# Reshaping a minibinder against a glutaredoxin family protein

A loop tryptophan is the most distinctive residue of the site examined here, on a glutaredoxin family protein. The binder is a helical miniprotein of 81 residues. All structures and outcomes below are computed predictions, and none has been measured.

Target sequence: MSEITLTLIGKPGCHLCDDAEAVVATVVKALPEQNIAVEELSIEDDKELFDSYWDQIPVLLINGKVHNYWRIDPERLTTALKELS

Starting binder: DNSAEYYALMKQYPDLSDAFYDFMDEVAEIDPKDAKALRRAFRNSARELRKLAGKYSSRDARRLRRFLRRKMRRLVDRILN

Backbone model:
């Protein structure tokens, strides 16, 4: 069973980013049999992340590929994760 | 869009940066079909940027204000189209 990596790109003090973090946590908790790692990155710490995403945060990547910009739909995320399992 | 040149400016003027992200938060709560409310949010936020940038005697603050205003307008236009 391969590990799935979720990368949530945001910044401190971003309310949409806090909301996205909560959505990701809820979806991952509902899929306890999947091997999912979650990492959180900040555009304030990385110029390349800033250049790519500063006006689209929060951004969620699944295994390095963009899944959603700005808003995270929990049903779309759940479906995508189930299809990778 | 060459946002990398504005990385340093947004760190230098955090009040302008904060105003942009406050706008994103506000727009996310507006019905995407409500053109009137979206345009009003843009106008209010553009006015706030002008007020904040006006505190500085700085060409860089004016450049950042214009850049952020352009980005805010493009976001609203994208939502509506």
């Amino acid at each position: 069973m391969s590990e799935i990596t979720l990368t949530l790109i945001g910044k401190p003090g971003c309310h949409l980013c806090d909301d996205a973090e909560a959505v990701v946590a809820t979806v991952v908790k509902a899929l306890p049999e999947q091997n999912i790692a979650v990492e959180e990155l900040s555009i304030e710490d990385d110029k390349e992340l800033f250049d790519s995403y500063w006006d689209q945060i929060p951004v969620l990547l699944i295994n390095g590929k963009v899944h959603n910009y700005w808003r995270i739909d929990p049903e779309r995320l759940t479906t995508a994760l189930k299809e990778l399992s | 869009d060459n946002s990398a040149e504005y990385y340093a400016l947004m760190k230098q003027y955090p009040d302008l940066s904060d105003a942009f992200y406050d706008f994103m938060d506000e727009v996310a709560e507006i019905d995407p079909k409500d053109a009137k409310a979206l345009r009003r949010a843009f106008r209010n936020s553009a006015r706030e940027l002008r007020k904040l940038a006006g505190k500085y005697s700085s060409r860089d603050a004016r450049r950042l204000r214009r850049f952020l205003r352009r980005k805010m307008r493009r976001l609203v236009d994208r939502i509506l189209n």

The tryptophan is the target's W54. In the starting model it is surrounded by binder S3 and M10 from helix 1, F20 and Y21 from helix 2, and F67, L68 and K71 from helix 4. A second target tryptophan, W70, meets binder M24, V27, A28, L75 and I79. Every change is made to the binder, and each step is compared with the best design so far.

## 1. N2V and L68Y

N2V with L68Y scores below the starting design. Position 2, in the opening loop, has no stable contact either way. In helix 4, Y68 lies against target W54 as the leucine did, but binder S3 loses its packing with W54, and binder M24 with target W70. The larger ring may disturb the fit.

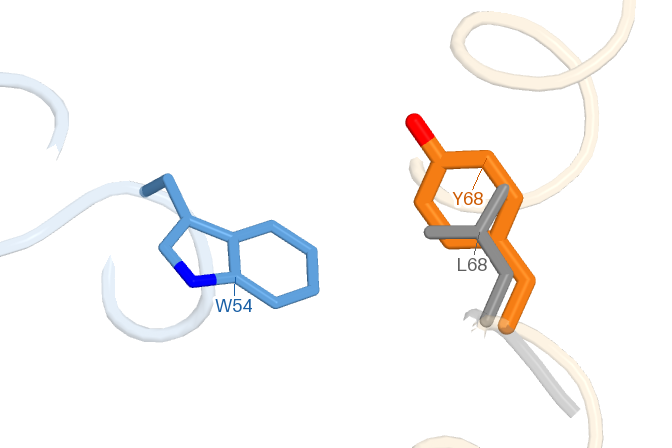
L68Y beside target W54, with the old side chain in gray, the new one in orange and target residues in blue. Here and below, any dashes link polar atoms that lie close in one sampled model; the text counts only contacts that most of the models share.

## 2. Y6H, K11P and D18P

Y6H, K11P and D18P together score far below the starting design, and no reliable binding arrangement emerges. Binder Y6 and D18 only grazed the target, while binder K11 hydrogen-bonded to the backbone of target E44. Proline lacks a backbone NH, so placing it in helices 1 and 2 plausibly disrupts both.

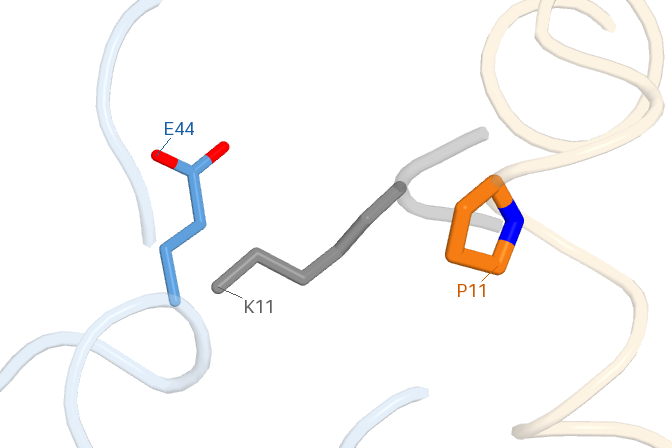
K11P in the binder, shown with target E44.

## 3. Y21W and E29F

Combining Y21W and E29F is predicted to be very harmful, leaving the binder's placement uncertain. Y21, in helix 2, contacted target K11, W54 and I57 and hydrogen-bonded to the W54 backbone. Tryptophan is bulkier and has no hydroxyl, which may outweigh any relief from removing E29's negative charge near target D19.

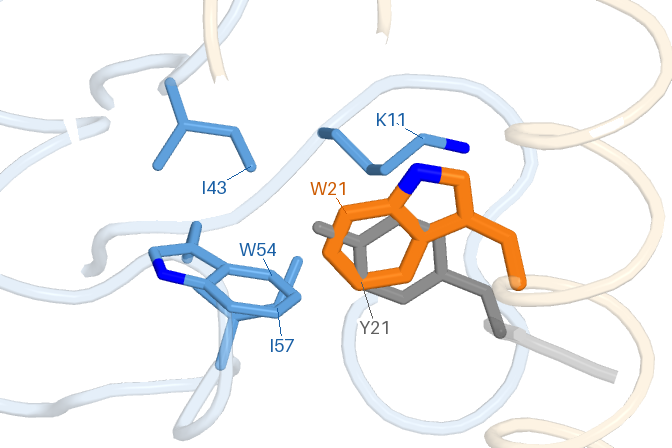
Y21W among target K11, I43, W54 and I57.

## 4. S3M and F20L

The S3M and F20L variant scores below the starting design. M3 reaches target F50 as well as W54 but gives up serine's hydrogen bond. L20 keeps W54 and loses target D55. Binder M24 also loses target D55 and Q56, and binder L68 loses W54, suggesting a looser grip on this loop.

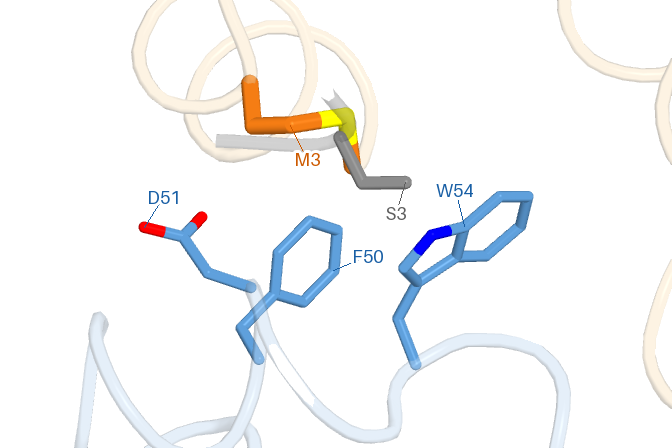
S3M with target F50, D51 and W54.

## 5. A4G, D18G and Y21R

With A4G, D18G and Y21R, the design scores far below the starting one and has no dependable modelled position. A4 rested against target D51, and D18 was peripheral. The glycines probably weaken helices 1 and 2, while arginine replaces Y21's ring with a positive charge near target K11.

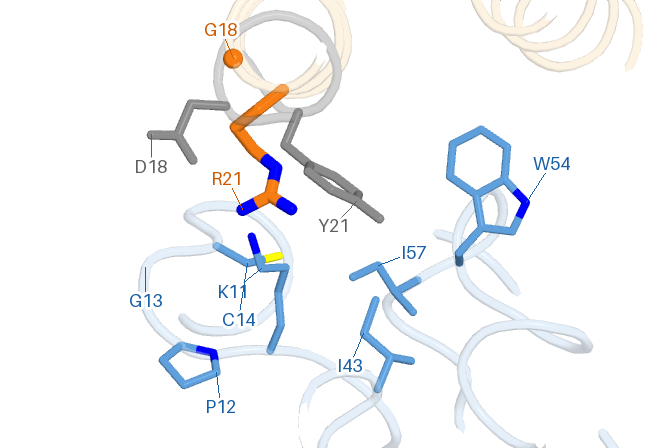
Y21R and D18G near target K11, I43, W54 and I57.

## 6. D18E, F20I and D25G

D18E, F20I and D25G, all in helix 2, are jointly predicted to be very harmful, and the complex cannot be modelled with confidence. D18E is conservative, but F20I removes a ring that met target W54 and D55, and D25G removes the side chain touching target H15. Both replacements also suit a helix less well.

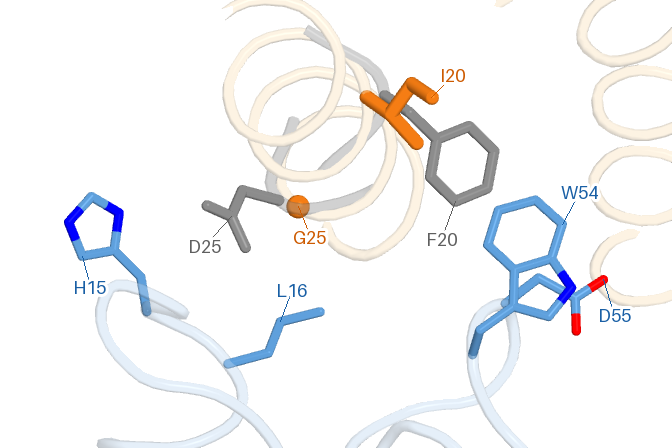
D25G and F20I, overlaid on the earlier design's pose, with target H15, L16, W54 and D55.

## 7. F20T and E29L

F20T plus E29L scores far below the starting design, with no trustworthy docking arrangement. Threonine is small and polar, and probably cannot cover target W54 and D55 as F20 did. E29L removes a likely repulsion with target D19, but any benefit is hidden.

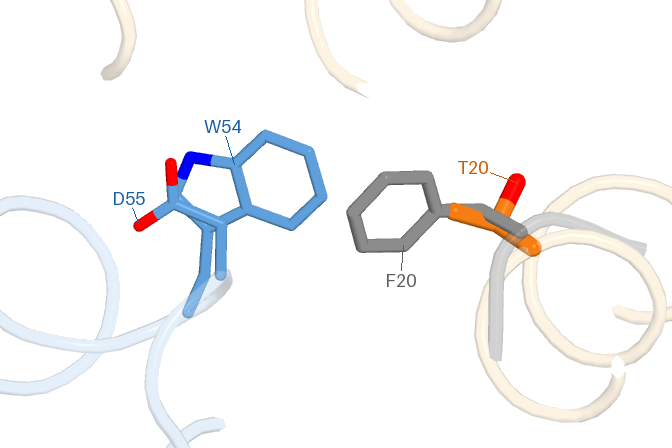
F20T beside target W54 and D55.

## 8. V27E and L68A

V27E and L68A together are predicted to do great harm, and the binder finds no clear placement. V27 in helix 2 touched target W70, and L68 in helix 4 touched target W54. Adding a charge at one and trimming the other likely weakens the nonpolar cover of both tryptophans.

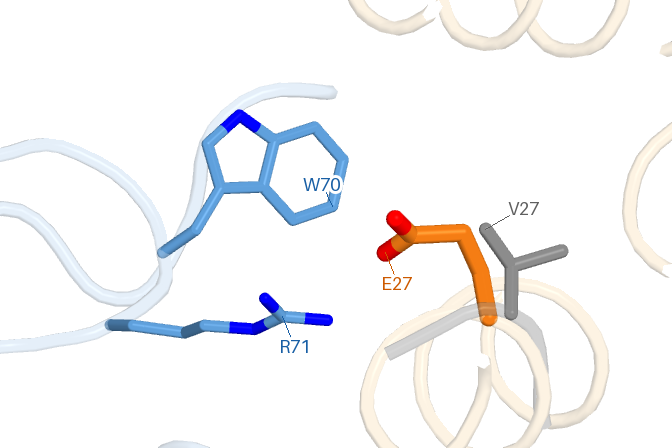
V27E near target W70 and R71.

## 9. Y6K and A28V

Y6K with A28V scores below the starting design. Position 6 only brushes target F50 in either form. V28 touches target L16 and R71 but loses alanine's contact with W70 and its backbone hydrogen bond to R71. Binder V27 also loses W70, and contacts with target W54 and Q56 thin out. A branched side chain may hold helix 2 away.

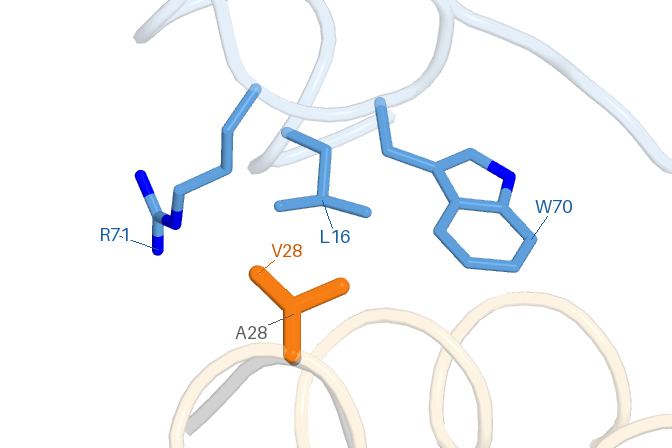
A28V among target L16, W70 and R71.

## 10. S3A and D25Y

S3A with D25Y scores above the starting design and becomes the best design so far. A3 stays against target W54 without serine's hydrogen bond. Y25 extends the aspartate's contact with target H15 to L16, a nonpolar surface that should suit a ring. Binder E29 gains a salt bridge to target R71, while binder M24 loses target Q56. The two changes cannot be credited separately.

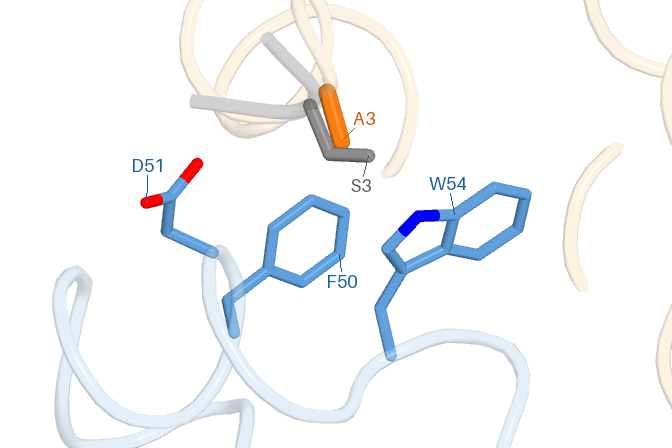
S3A beside target F50, D51 and W54.

## 11. Y7H, M24R and K71H

Y7H, M24R and K71H are together predicted to be helpful, and all are carried forward. In helix 1, H7 keeps tyrosine's contacts with target E44, K47 and F50 and adds a hydrogen bond to the I43 backbone. H71, in helix 4, touches target W54 as the lysine did.

In helix 2, M24 lay against target D55 and W70. R24 instead touches Q56 and hydrogen-bonds to the backbones of D55 and I57. Arginine is a good donor to loop carbonyls, which may contribute to the gain. Elsewhere, binder A4 picks up target K47 and binder F20 loses D55.

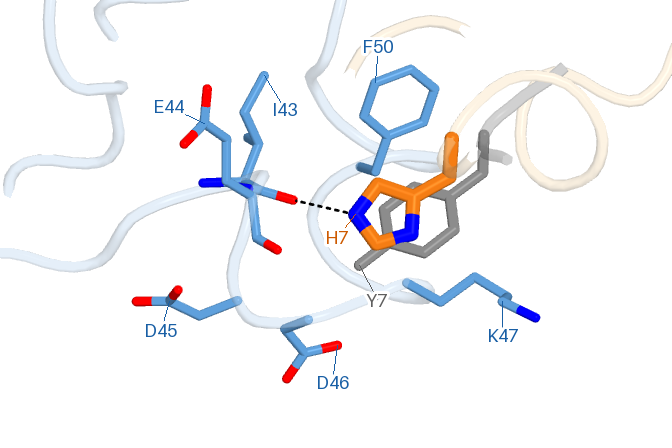
Y7H with target I43, E44, D45, D46, K47 and F50.

## 12. H7F and E29S

Adding H7F and E29S scores above the step 11 design, and both changes are kept. F7 gives up histidine's hydrogen bonds and nestles against target E44, D46, K47 and F50, so a ring alone appears sufficient here. Binder K11 regains its hydrogen bond to the E44 backbone. E29 by now only skimmed target R71, and S29 makes no lasting contact.

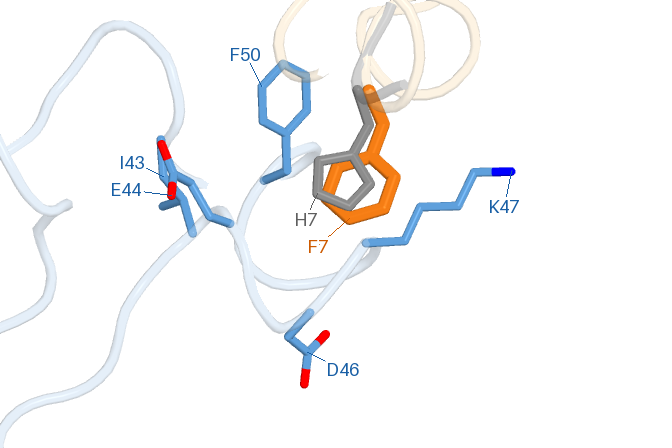
H7F with target I43, E44, D46, K47 and F50.

## 13. P14S and A28Q

P14S and A28Q score far below the best design so far, and the model no longer places the binder reliably. P14 had no stable target contact but may shape the start of helix 2. Glutamine needs more room than A28, which sat against target L16 and W70.

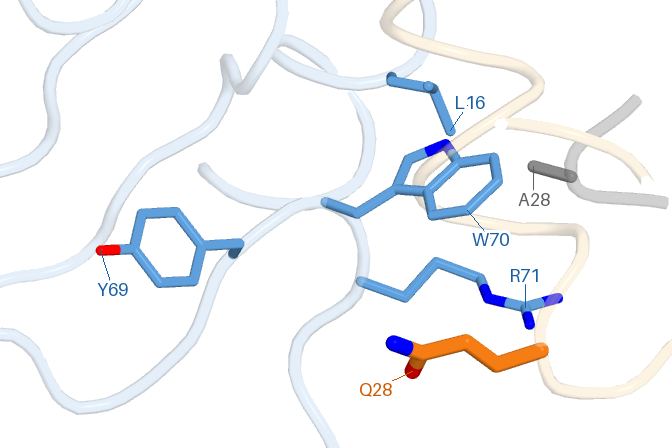
A28Q, overlaid on the earlier design's pose, with target L16, Y69, W70 and R71.

## 14. D18N and V27I

The pairing of D18N and V27I is predicted to be harmful. In the best design so far, binder D18 forms a salt bridge with target K11, and neutral N18 offers only a hydrogen bond. I27 retains valine's contact with target W70. The lost charge pairing is a plausible cause.

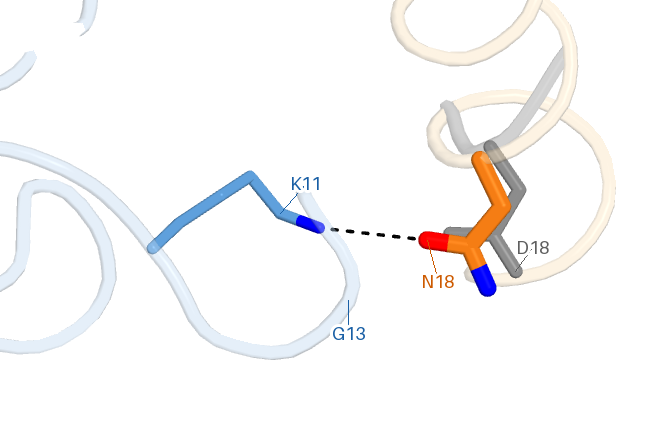
D18N near target K11 and G13.

## 15. A3G, Y21L and A28E

A variant carrying A3G, Y21L and A28E scores far below the best design so far, with its position unresolved. Glycine removes the methyl group touching target W54, leucine lacks Y21's ring and hydroxyl, and glutamate brings bulk and charge toward target L16 and W70. Any of these could be responsible.

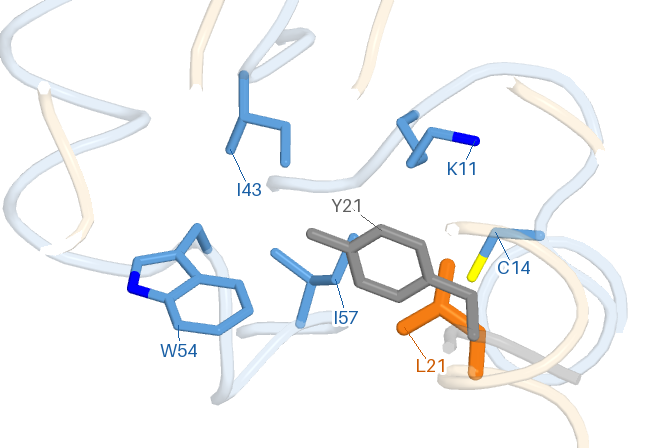
Y21L among target K11, C14, I43, W54 and I57.

## 16. S17I and A28Q

S17I with A28Q is predicted to be very harmful. In helix 2, S17 grazed target K11, whereas I17 reaches W54. Q28 keeps target L16 and W70 and hydrogen-bonds to R71. Binder R24 gains L16 but loses its hydrogen bond to the target D55 backbone. These contacts do not explain so large a drop.

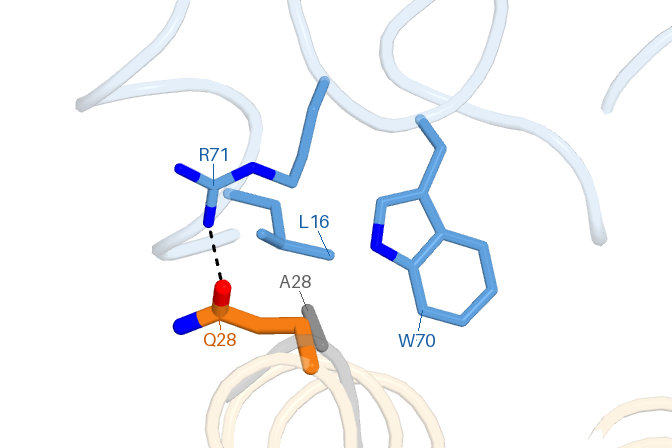
A28Q with target L16, W70 and R71.

## 17. D18N and A28Q

D18N combined with A28Q scores below the best design so far. N18 again reduces the salt bridge with target K11 to a hydrogen bond. Q28 touches target L16 and R71 but loses W70 and the hydrogen bond to R71. Binder V27 also loses W70, and binder R24 gains L16. As with valine, extra bulk at position 28 may shift helix 2.

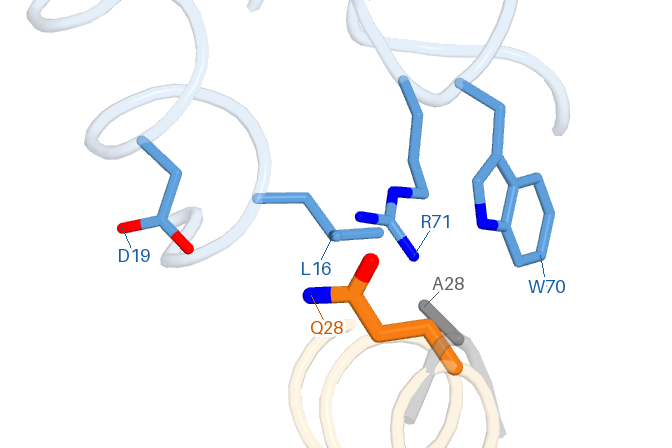
A28Q with target L16, D19, W70 and R71.

## 18. F20L and Y21F

F20L and Y21F together score far below the best design so far and yield no credible complex. F20L removes a ring from target W54 and D55, and Y21F removes the hydroxyl that likely bonds to the W54 backbone. The F20L variant in step 4 still docked in the model, which casts suspicion on Y21F, although the surrounding sequence differs.

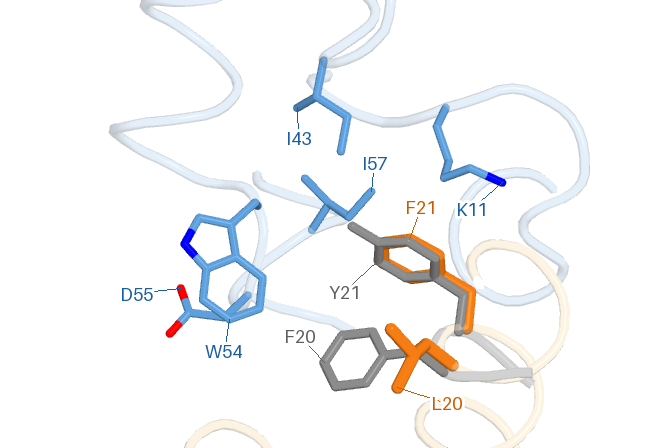
Y21F and F20L with target K11, I43, W54, D55 and I57.

## 19. A3F and I79Y

A3F plus I79Y is predicted to be highly harmful. F3 extends alanine's contact with target W54 to F50 and D51, including a backbone hydrogen bond to D51. In helix 4, Y79 loses isoleucine's marginal touch on target W70. Binder R24 loses its bond to the target D55 backbone. The larger rings may shift the binder, but the contacts leave the size of the loss unexplained.

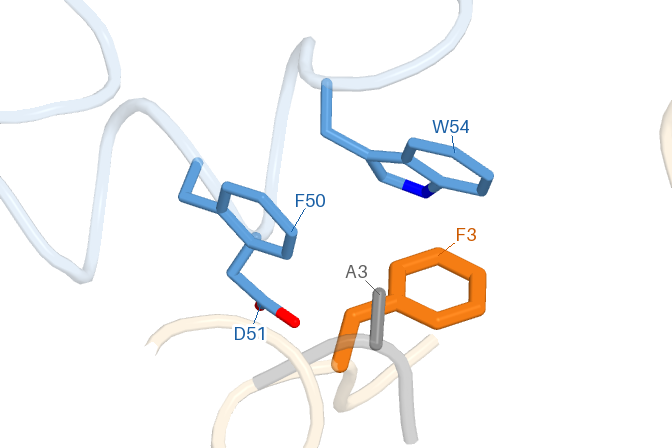
A3F beside target F50, D51 and W54.

## The final design and what the target favors

The best design overall comes from step 12. It carries S3A, Y7F, M24R, D25Y, E29S and K71H, scores far above the starting design, and has a confidently predicted interface.

Final binder: DNAAEYFALMKQYPDLSDAFYDFRYEVASIDPKDAKALRRAFRNSARELRKLAGKYSSRDARRLRRFLRRHMRRLVDRILN

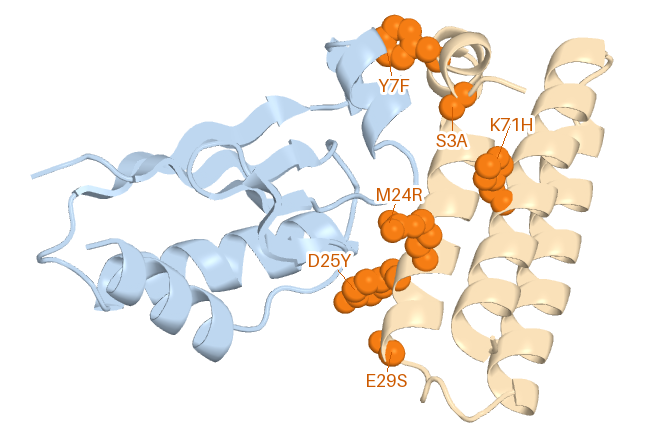
The final complex, with the target in pale blue, the binder in pale orange and side chains that differ from the start as orange spheres.

Because changes came in groups, preferences at single positions are inferences. The predictions favor enclosing target W54 with binder A3, M10, F20, Y21, F67, L68 and H71. Position 20 appears to need its aromatic ring, and position 21 a tyrosine that can also hydrogen-bond to the W54 backbone. Around target W70, they favor nonpolar V27 and L75, with a small alanine at position 28.

Beside these tryptophans, the favored binder offers rings at position 7, against target K47 and F50, and at position 25, against target H15 and L16. Its polar anchors are R24 to the backbones of target D55 and I57, K11 to the backbone of target E44, and a negative charge at position 18 facing target K11.

The predictions disfavor replacing F20, Y21 or L68, enlarging position 3 or 28, neutralizing D18, charging position 27, and putting proline or glycine into the helices. They also suggest that extra contacts from a bulkier side chain count for little if existing contacts around the target's tryptophans are lost.